# Antibody Fv swaps against a putative quinol monooxygenase from Devosia

Target sequence: MVIISGTITLHPGQREAFLMASRTAIEAARQVEGCNWFVVSADPIDPDIANVYEEWASEAELQSFRNEGPSEDMQRLIATANVQRHFVAKSAPA

Starting Fv, heavy chain (HC) then light chain (LC): VH: EVQLQQSGAELVRPGASVKLSCTASGFTFTSFVIHWVKQRPEQGLEWIGRIVIEYGSTRYAPKFQDKATITADTSSNTAYLQLSSLTSEDTAVYYCTRSLDYYTPILAYWGQGTTLTVSS VL: DIQMTQTTSSLSASLGDRVTISCRASQDIDNFLNWYQQKPDGTVKLLIYYTSRLASGVPSRFSGSGSGTDYSLTISNLEQEDIATYFCQQYDSSPFTFGGGTKLEIK

Predicted starting complex, target first:
Amino acid sequence: MVIISGTITLHPGQREAFLMASRTAIEAARQVEGCNWFVVSADPIDPDIANVYEEWASEAELQSFRNEGPSEDMQRLIATANVQRHFVAKSAPA
Amino acid sequence: EVQLQQSGAELVRPGASVKLSCTASGFTFTSFVIHWVKQRPEQGLEWIGRIVIEYGSTRYAPKFQDKATITADTSSNTAYLQLSSLTSEDTAVYYCTRSLDYYTPILAYWGQGTTLTVSS
Amino acid sequence: DIQMTQTTSSLSASLGDRVTISCRASQDIDNFLNWYQQKPDGTVKLLIYYTSRLASGVPSRFSGSGSGTDYSLTISNLEQEDIATYFCQQYDSSPFTFGGGTKLEIK
């Protein structure tokens, strides 16, 4: 299992455009059998931050979904990103 | 420290091809975008194109679509610019650049440039 | 393609002066604009991104402003090391075009 998590800092005033542009990717990802969850959401405290969480059954399924990377429309909105890929050793109910 | 080390000056004949290199260090090569920029005296800067390293996907300015080929080798952390069918118009300094963060097209780090001279 | 115009190709100023360099886009670029400095030796560095955000390590005497089609770079308290050519670049859409440059000289 692979988790993608972190934050994206948008240029001032561009977060809503980023969230809107991400909707197509979110909808597409959630239709993929190997995608357990996929969200891009506004941070409740910082108005320029979006939070990212993705959960994939395997790295192979993640890679097949991400064959071209983000669109140019999304790329230009990002000021900085701190998003990491975590390879899960074990999973258990909370 | 982010560094982009470009190959040395090239002197080539019209009609030939040349392959310029840009070797990266100080960052995870596959996490960024490498852009190439042309500069002729009195012509300013021209964006040639870019490669998203992770996927090998390229985009070119229309005027360079049939002139330039951008590639990368992740085993050597090196990006390449190949220029074909060289003419005197290709005589320039060529820069490789890295994006500020991930894919954002803000050219934050620049190589030292490679001078290409095409002489008839 | 979006054309970027810097109508002033060369500018002379004195040490300590306040200098403003203009850049105009052929269409609204929604603040997706960068400024670069090229020293006489060919070294290029990013100064400003997204119209007004200072890049890391850039002195605060540099500032950027503008909106829509009209943008400017301001250098306050001009220093000898600021002798360079300054380029704007839009990144609203590919191809990411540059202005023609403004060469700054100290008189």

The target is a putative quinol monooxygenase from an unclassified Devosia, possibly one domain of it. In the starting complex, the LC covers H11, P12, Q14 and R76. HC CDR-H3 runs from P70 to the strand carrying A81 and V83, while CDR-H2 meets R66 to G69, E72 and R85.

All structures and binding outcomes here are computed from models, and none is measured. Numbering is sequential along each chain. Binder residues carry HC or LC, and unmarked residues are the target's. The template is the best design so far, initially the starting Fv.

## Round 1: HC Y to D at position 55

This swap is predicted to hurt binding. In CDR-H2, HC Y55 lies across R66, N67, E68 and G69, whereas aspartate only grazes E68. Lost ring surface and an acid placed near another acid are plausible causes.

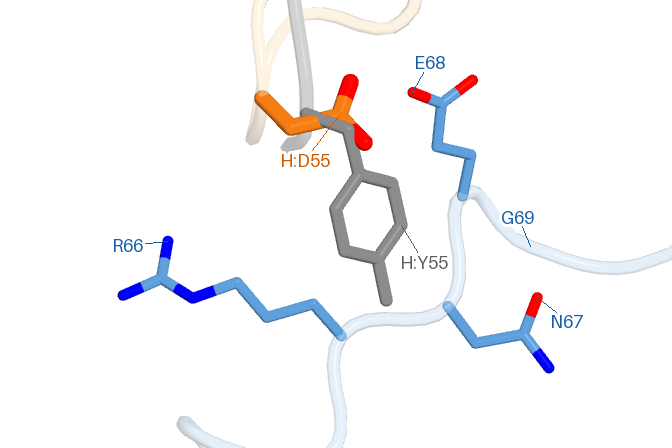
HC Y55D beside R66 to G69, with the old side chain gray, the new one orange and target residues blue. Only one of the repeated predictions is pictured each time, with dashes for its possible hydrogen bonds; the text counts only contacts that most of the models share.

## Round 2: LC D to S at position 92

The modelled interface binds no differently. LC D92, in CDR-L3, forms a salt bridge with R76. Serine hydrogen-bonds to R76 through side chain and backbone, and LC R53 picks up P12, which may offset the lost charge pair.

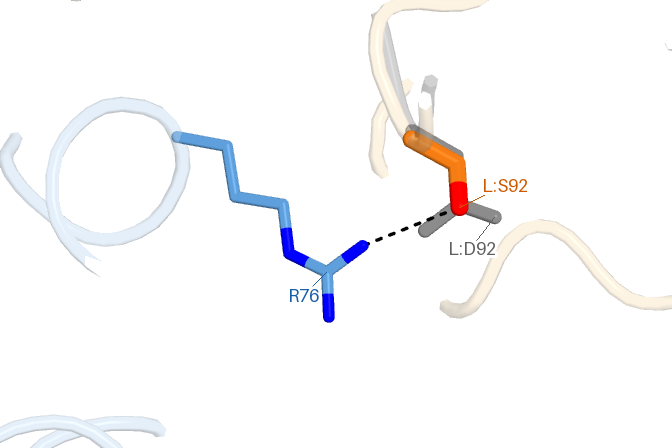
LC D92S beside R76.

## Round 3: HC S to E at position 99

The computed call is neutral. Neither residue at this CDR-H3 position touches the target steadily. Contacts lapse elsewhere, at T80, I78 and H11, without evident cost.

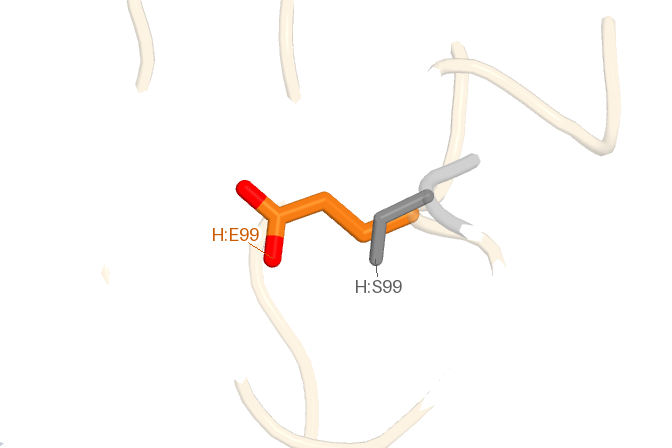
HC S99E, with no target residue near enough to draw.

## Round 4: HC S to Y at position 57 and LC Y to T at position 50

Predicted affinity falls far below the template's. HC S57, in CDR-H2, only brushes E68. LC Y50, in CDR-L2, rests on H11 and P12 and hydrogen-bonds to Q14 and the P12 backbone. The variant has no reliable placement, so its contacts are unknown, and this round cannot separate the swaps.

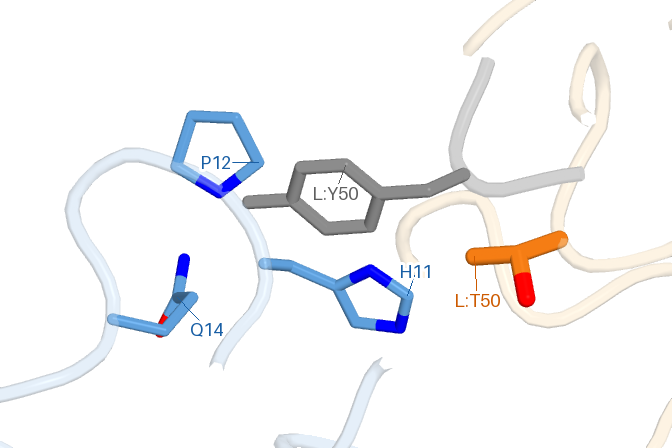
LC Y50T with H11, P12 and Q14.

## Round 5: HC T to W at position 104

This swap is predicted to make a far poorer binder. HC T104, in CDR-H3, hydrogen-bonds to the backbone of Q75 and I78. With tryptophan, the complex cannot be modelled confidently. A bulky indole probably cannot fit where a small polar side chain approaches the main chain.

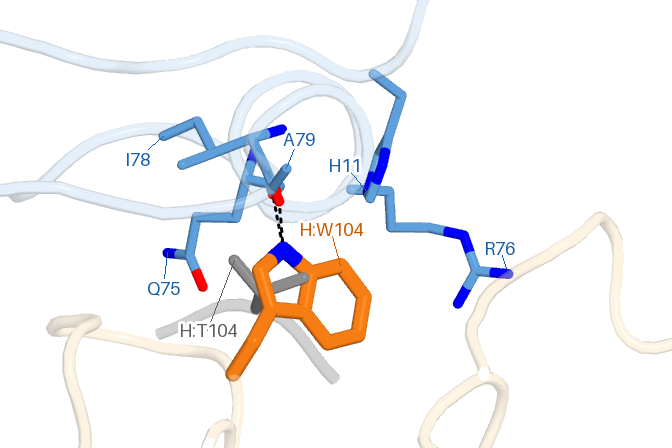
HC T104W among H11, Q75, R76, I78 and A79.

## Round 6: LC D to N at position 92

The change is neutral for predicted binding. Like serine, asparagine replaces the R76 salt bridge with side-chain and backbone hydrogen bonds. Together, the variants suggest that an uncharged polar partner is enough here.

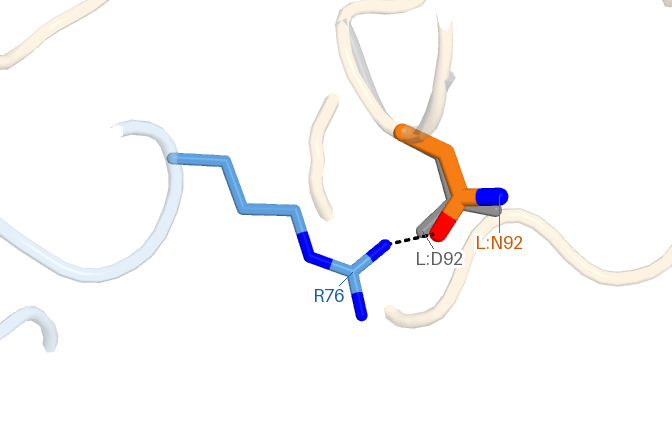
LC D92N beside R76.

## Round 7: LC Y to R at position 91 and LC S to I at position 94

The modelled interface binds about as well as the template's. In CDR-L3, LC Y91 hydrogen-bonds to H11 and leans on R76, while arginine instead reaches the backbone of Q75, I78 and A79. LC I94 sits against E72, which serine only skims.

The pose shifts: HC E54 gains Q63 but nears the like-charged E59, and CDR-H3 loses packing on Q75, T80 and A81. Gains and losses may cancel.

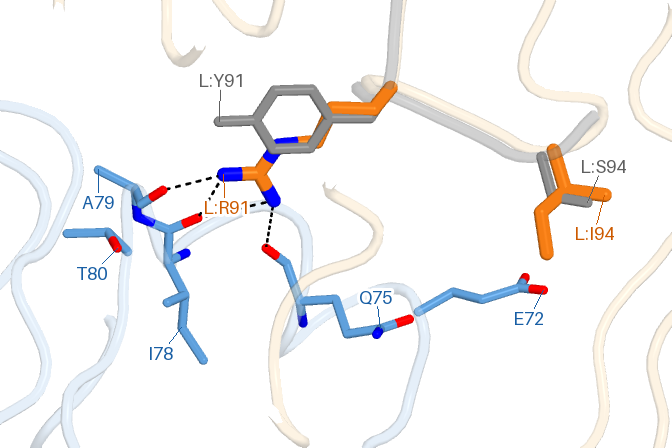
LC Y91R and LC S94I with E72, Q75 and I78 to T80, the old binder laid onto the new pose.

## Round 8: LC F to V at position 96

The computed verdict is neutral. LC F96, in CDR-L3, only just reaches E72, and valine makes no lasting contact. There is apparently little to lose in this template.

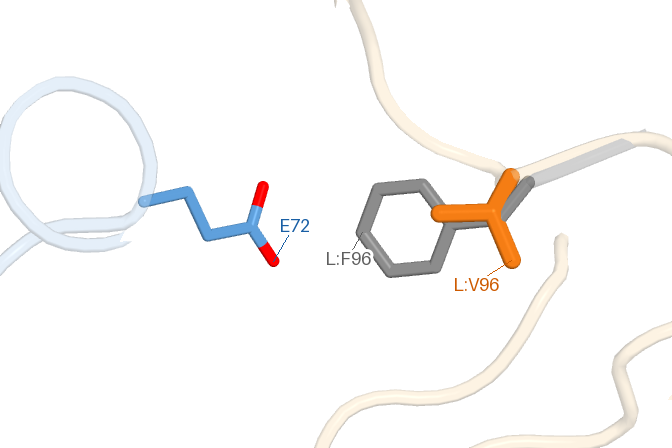
LC F96V near E72.

## Round 9: LC Y to G at position 50

Predicted affinity drops sharply against the template, and no dependable pose emerges. Glycine removes both the ring that covers H11 and P12 and the hydroxyl available for hydrogen bonding. This lone swap points to LC Y50 as an anchor. Its loss could explain round 4, though HC Y57 remains untested alone.

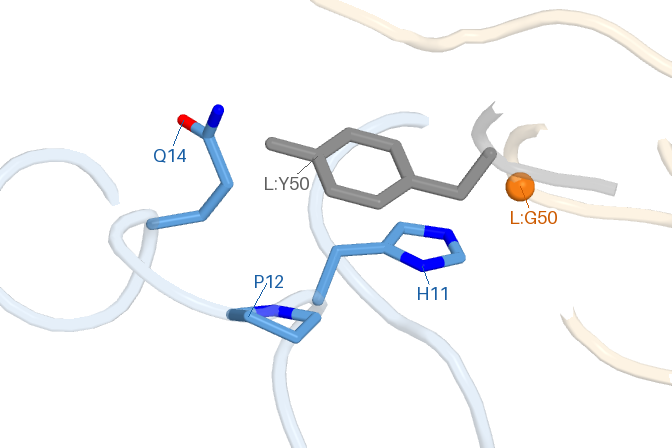
LC Y50G with H11, P12 and Q14.

## Round 10: HC Y to R at position 103

This swap is expected to leave binding essentially unchanged. HC Y103, in CDR-H3, lies against P70 and Q75, and arginine does the same. Its long chain and flat guanidinium seem able to stand in for the ring in this arrangement.

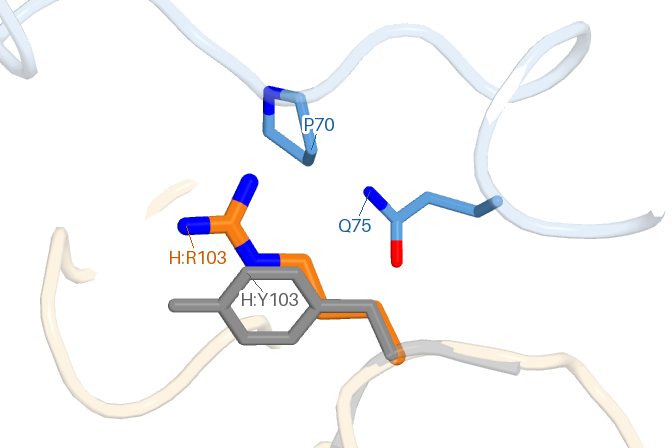
HC Y103R against P70 and Q75.

## Round 11: LC Y to M at position 49

The change makes little difference to predicted binding. Methionine gives up the contact between framework LC Y49 and H11, while LC S94 gains a hydrogen bond to E72. This ring looks more dispensable than its neighbor.

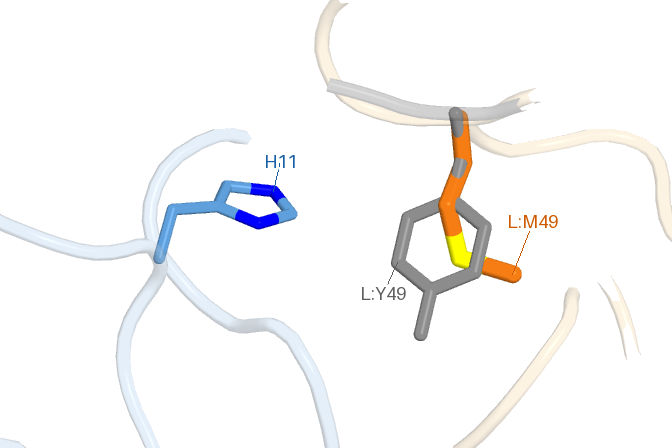
LC Y49M near H11.

## Round 12: LC Y to D at positions 49 and 50

The modelled interface binds worse. LC D49 hardly reaches H11. LC D50 touches and hydrogen-bonds to H11 but loses P12 and Q14, and new contacts from LC R53 to A79 and LC S94 to E72 do not compensate. Rounds 9 and 11 make position 50 the likelier cause, although neither aspartate is tested alone.

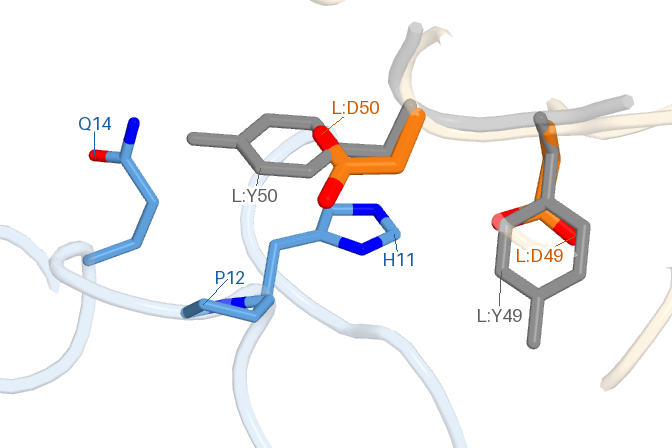
LC Y49D and LC Y50D with H11, P12 and Q14.

## Round 13: HC V to L at position 33 and LC S to T at position 94

The computed call is favorable, and this pair becomes the template. HC position 33, in CDR-H1, has no stable target contact before or after. LC T94 settles against E72, perhaps through its added methyl group. Isoleucine also reaches E72 in round 7 without a net gain, so the contacts do not establish which swap helps.

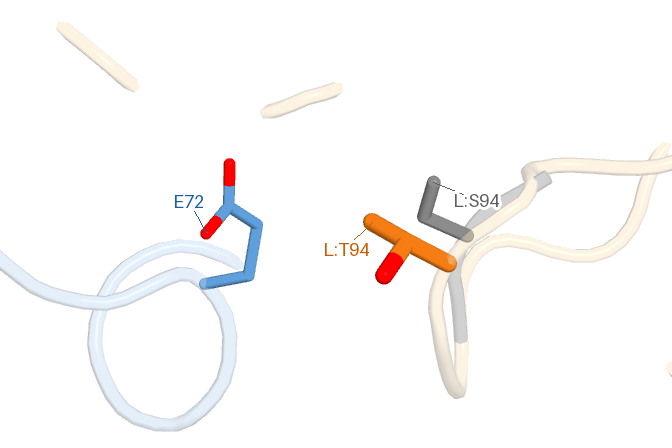
LC S94T beside E72.

## Round 14: HC P to L at position 105

Predicted affinity rises over the template's, and the swap is carried forward. HC P105, in CDR-H3, contacts Q75 and R76. Leucine keeps both and extends to E72, plausibly covering the nonpolar stems of these helix side chains. Removing proline may also let the loop adjust.

CDR-H2 contacts change too: HC R50 bonds to the P70 backbone, HC V52 meets G69, and HC Y55 trades E68 and G69 for Q63. HC D101 loses its packing on T80.

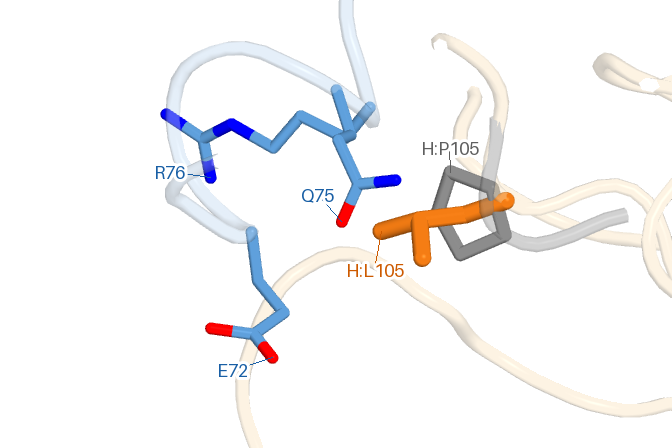
HC P105L against E72, Q75 and R76.

## Round 15: HC E to W at position 54

This swap is predicted to leave a poorer binder than the new template. HC E54, in CDR-H2, forms a salt bridge with R85, whereas tryptophan merely rests against it. The CDR-H2 contacts gained in round 14 also vanish, despite additions at G69, P70 and A81. The charge pair probably helps position the loop.

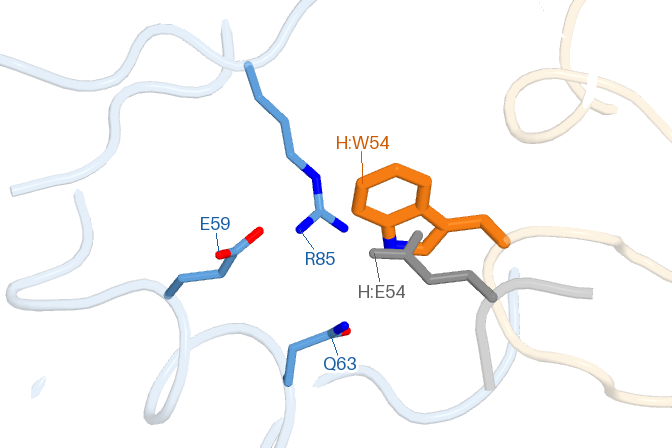
HC E54W with target residues E59, Q63 and R85.

## Round 16: HC Y to K at position 103

The change hurts predicted binding. In the current template, HC Y103 covers hydrophobic I78, A81 and V83. Lysine leaves that patch, makes a backbone hydrogen bond with Q75 and brings its positive charge near R66. CDR-H2 also loses contacts at N67, G69 and P70.

Lost packing and repulsion are likely causes. Arginine is tolerated in round 10, but on an earlier template with different contacts, so positive charge alone is not a general explanation.

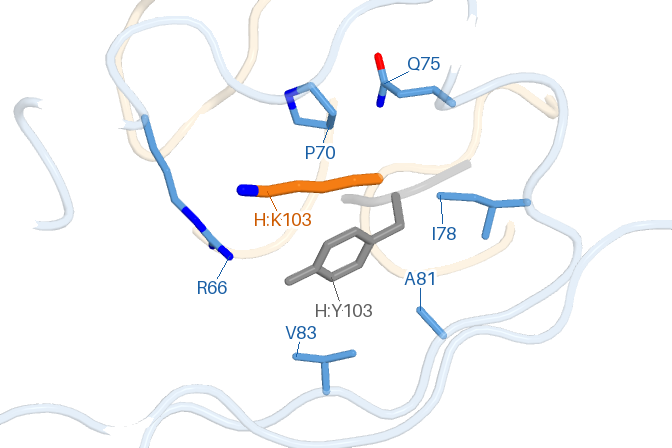
HC Y103K with R66, P70, Q75, I78, A81 and V83.

## The resulting design

The best design comes from round 14 and carries HC V to L at position 33, HC P to L at position 105 and LC S to T at position 94. It is predicted to bind far better than the start, with a confidently modelled interface.

Final sequence: VH: EVQLQQSGAELVRPGASVKLSCTASGFTFTSFLIHWVKQRPEQGLEWIGRIVIEYGSTRYAPKFQDKATITADTSSNTAYLQLSSLTSEDTAVYYCTRSLDYYTLILAYWGQGTTLTVSS VL: DIQMTQTTSSLSASLGDRVTISCRASQDIDNFLNWYQQKPDGTVKLLIYYTSRLASGVPSRFSGSGSGTDYSLTISNLEQEDIATYFCQQYDSTPFTFGGGTKLEIK

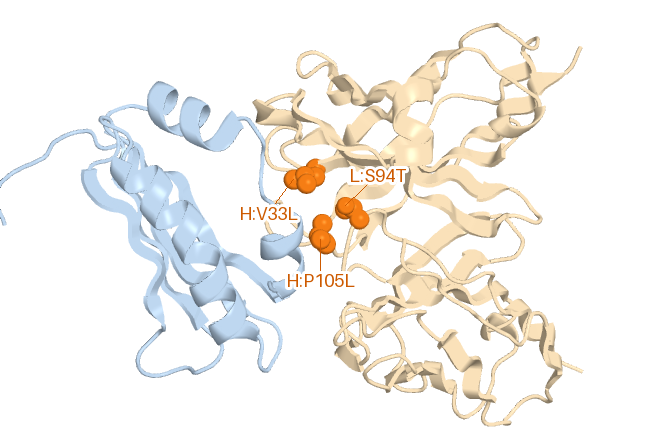
The final complex, with the target pale blue, the binder pale orange and side chains that differ from the start as orange spheres.

## What this target wants

The predictions favor tyrosine at LC 50 against H11, P12 and Q14, tyrosine at HC 55 beside R66 and N67, and an acid at HC 54 for R85. In CDR-H3, they favor tyrosine at HC 103 over the hydrophobic patch, compact threonine at HC 104, and leucine at HC 105 across E72, Q75 and R76. HC L33 and LC T94 are supported only as a pair. HC R50 and HC R59 form salt bridges with E72 in the final model but are untested.

Aspartate, serine and asparagine all suit LC 92 opposite R76. LC 49, LC 96 and HC 99 each tolerate the single swap tried on the starting Fv. The predictions argue against small replacements at LC 50, aspartate at HC 55, tryptophan at HC 54 or HC 104, and lysine at HC 103.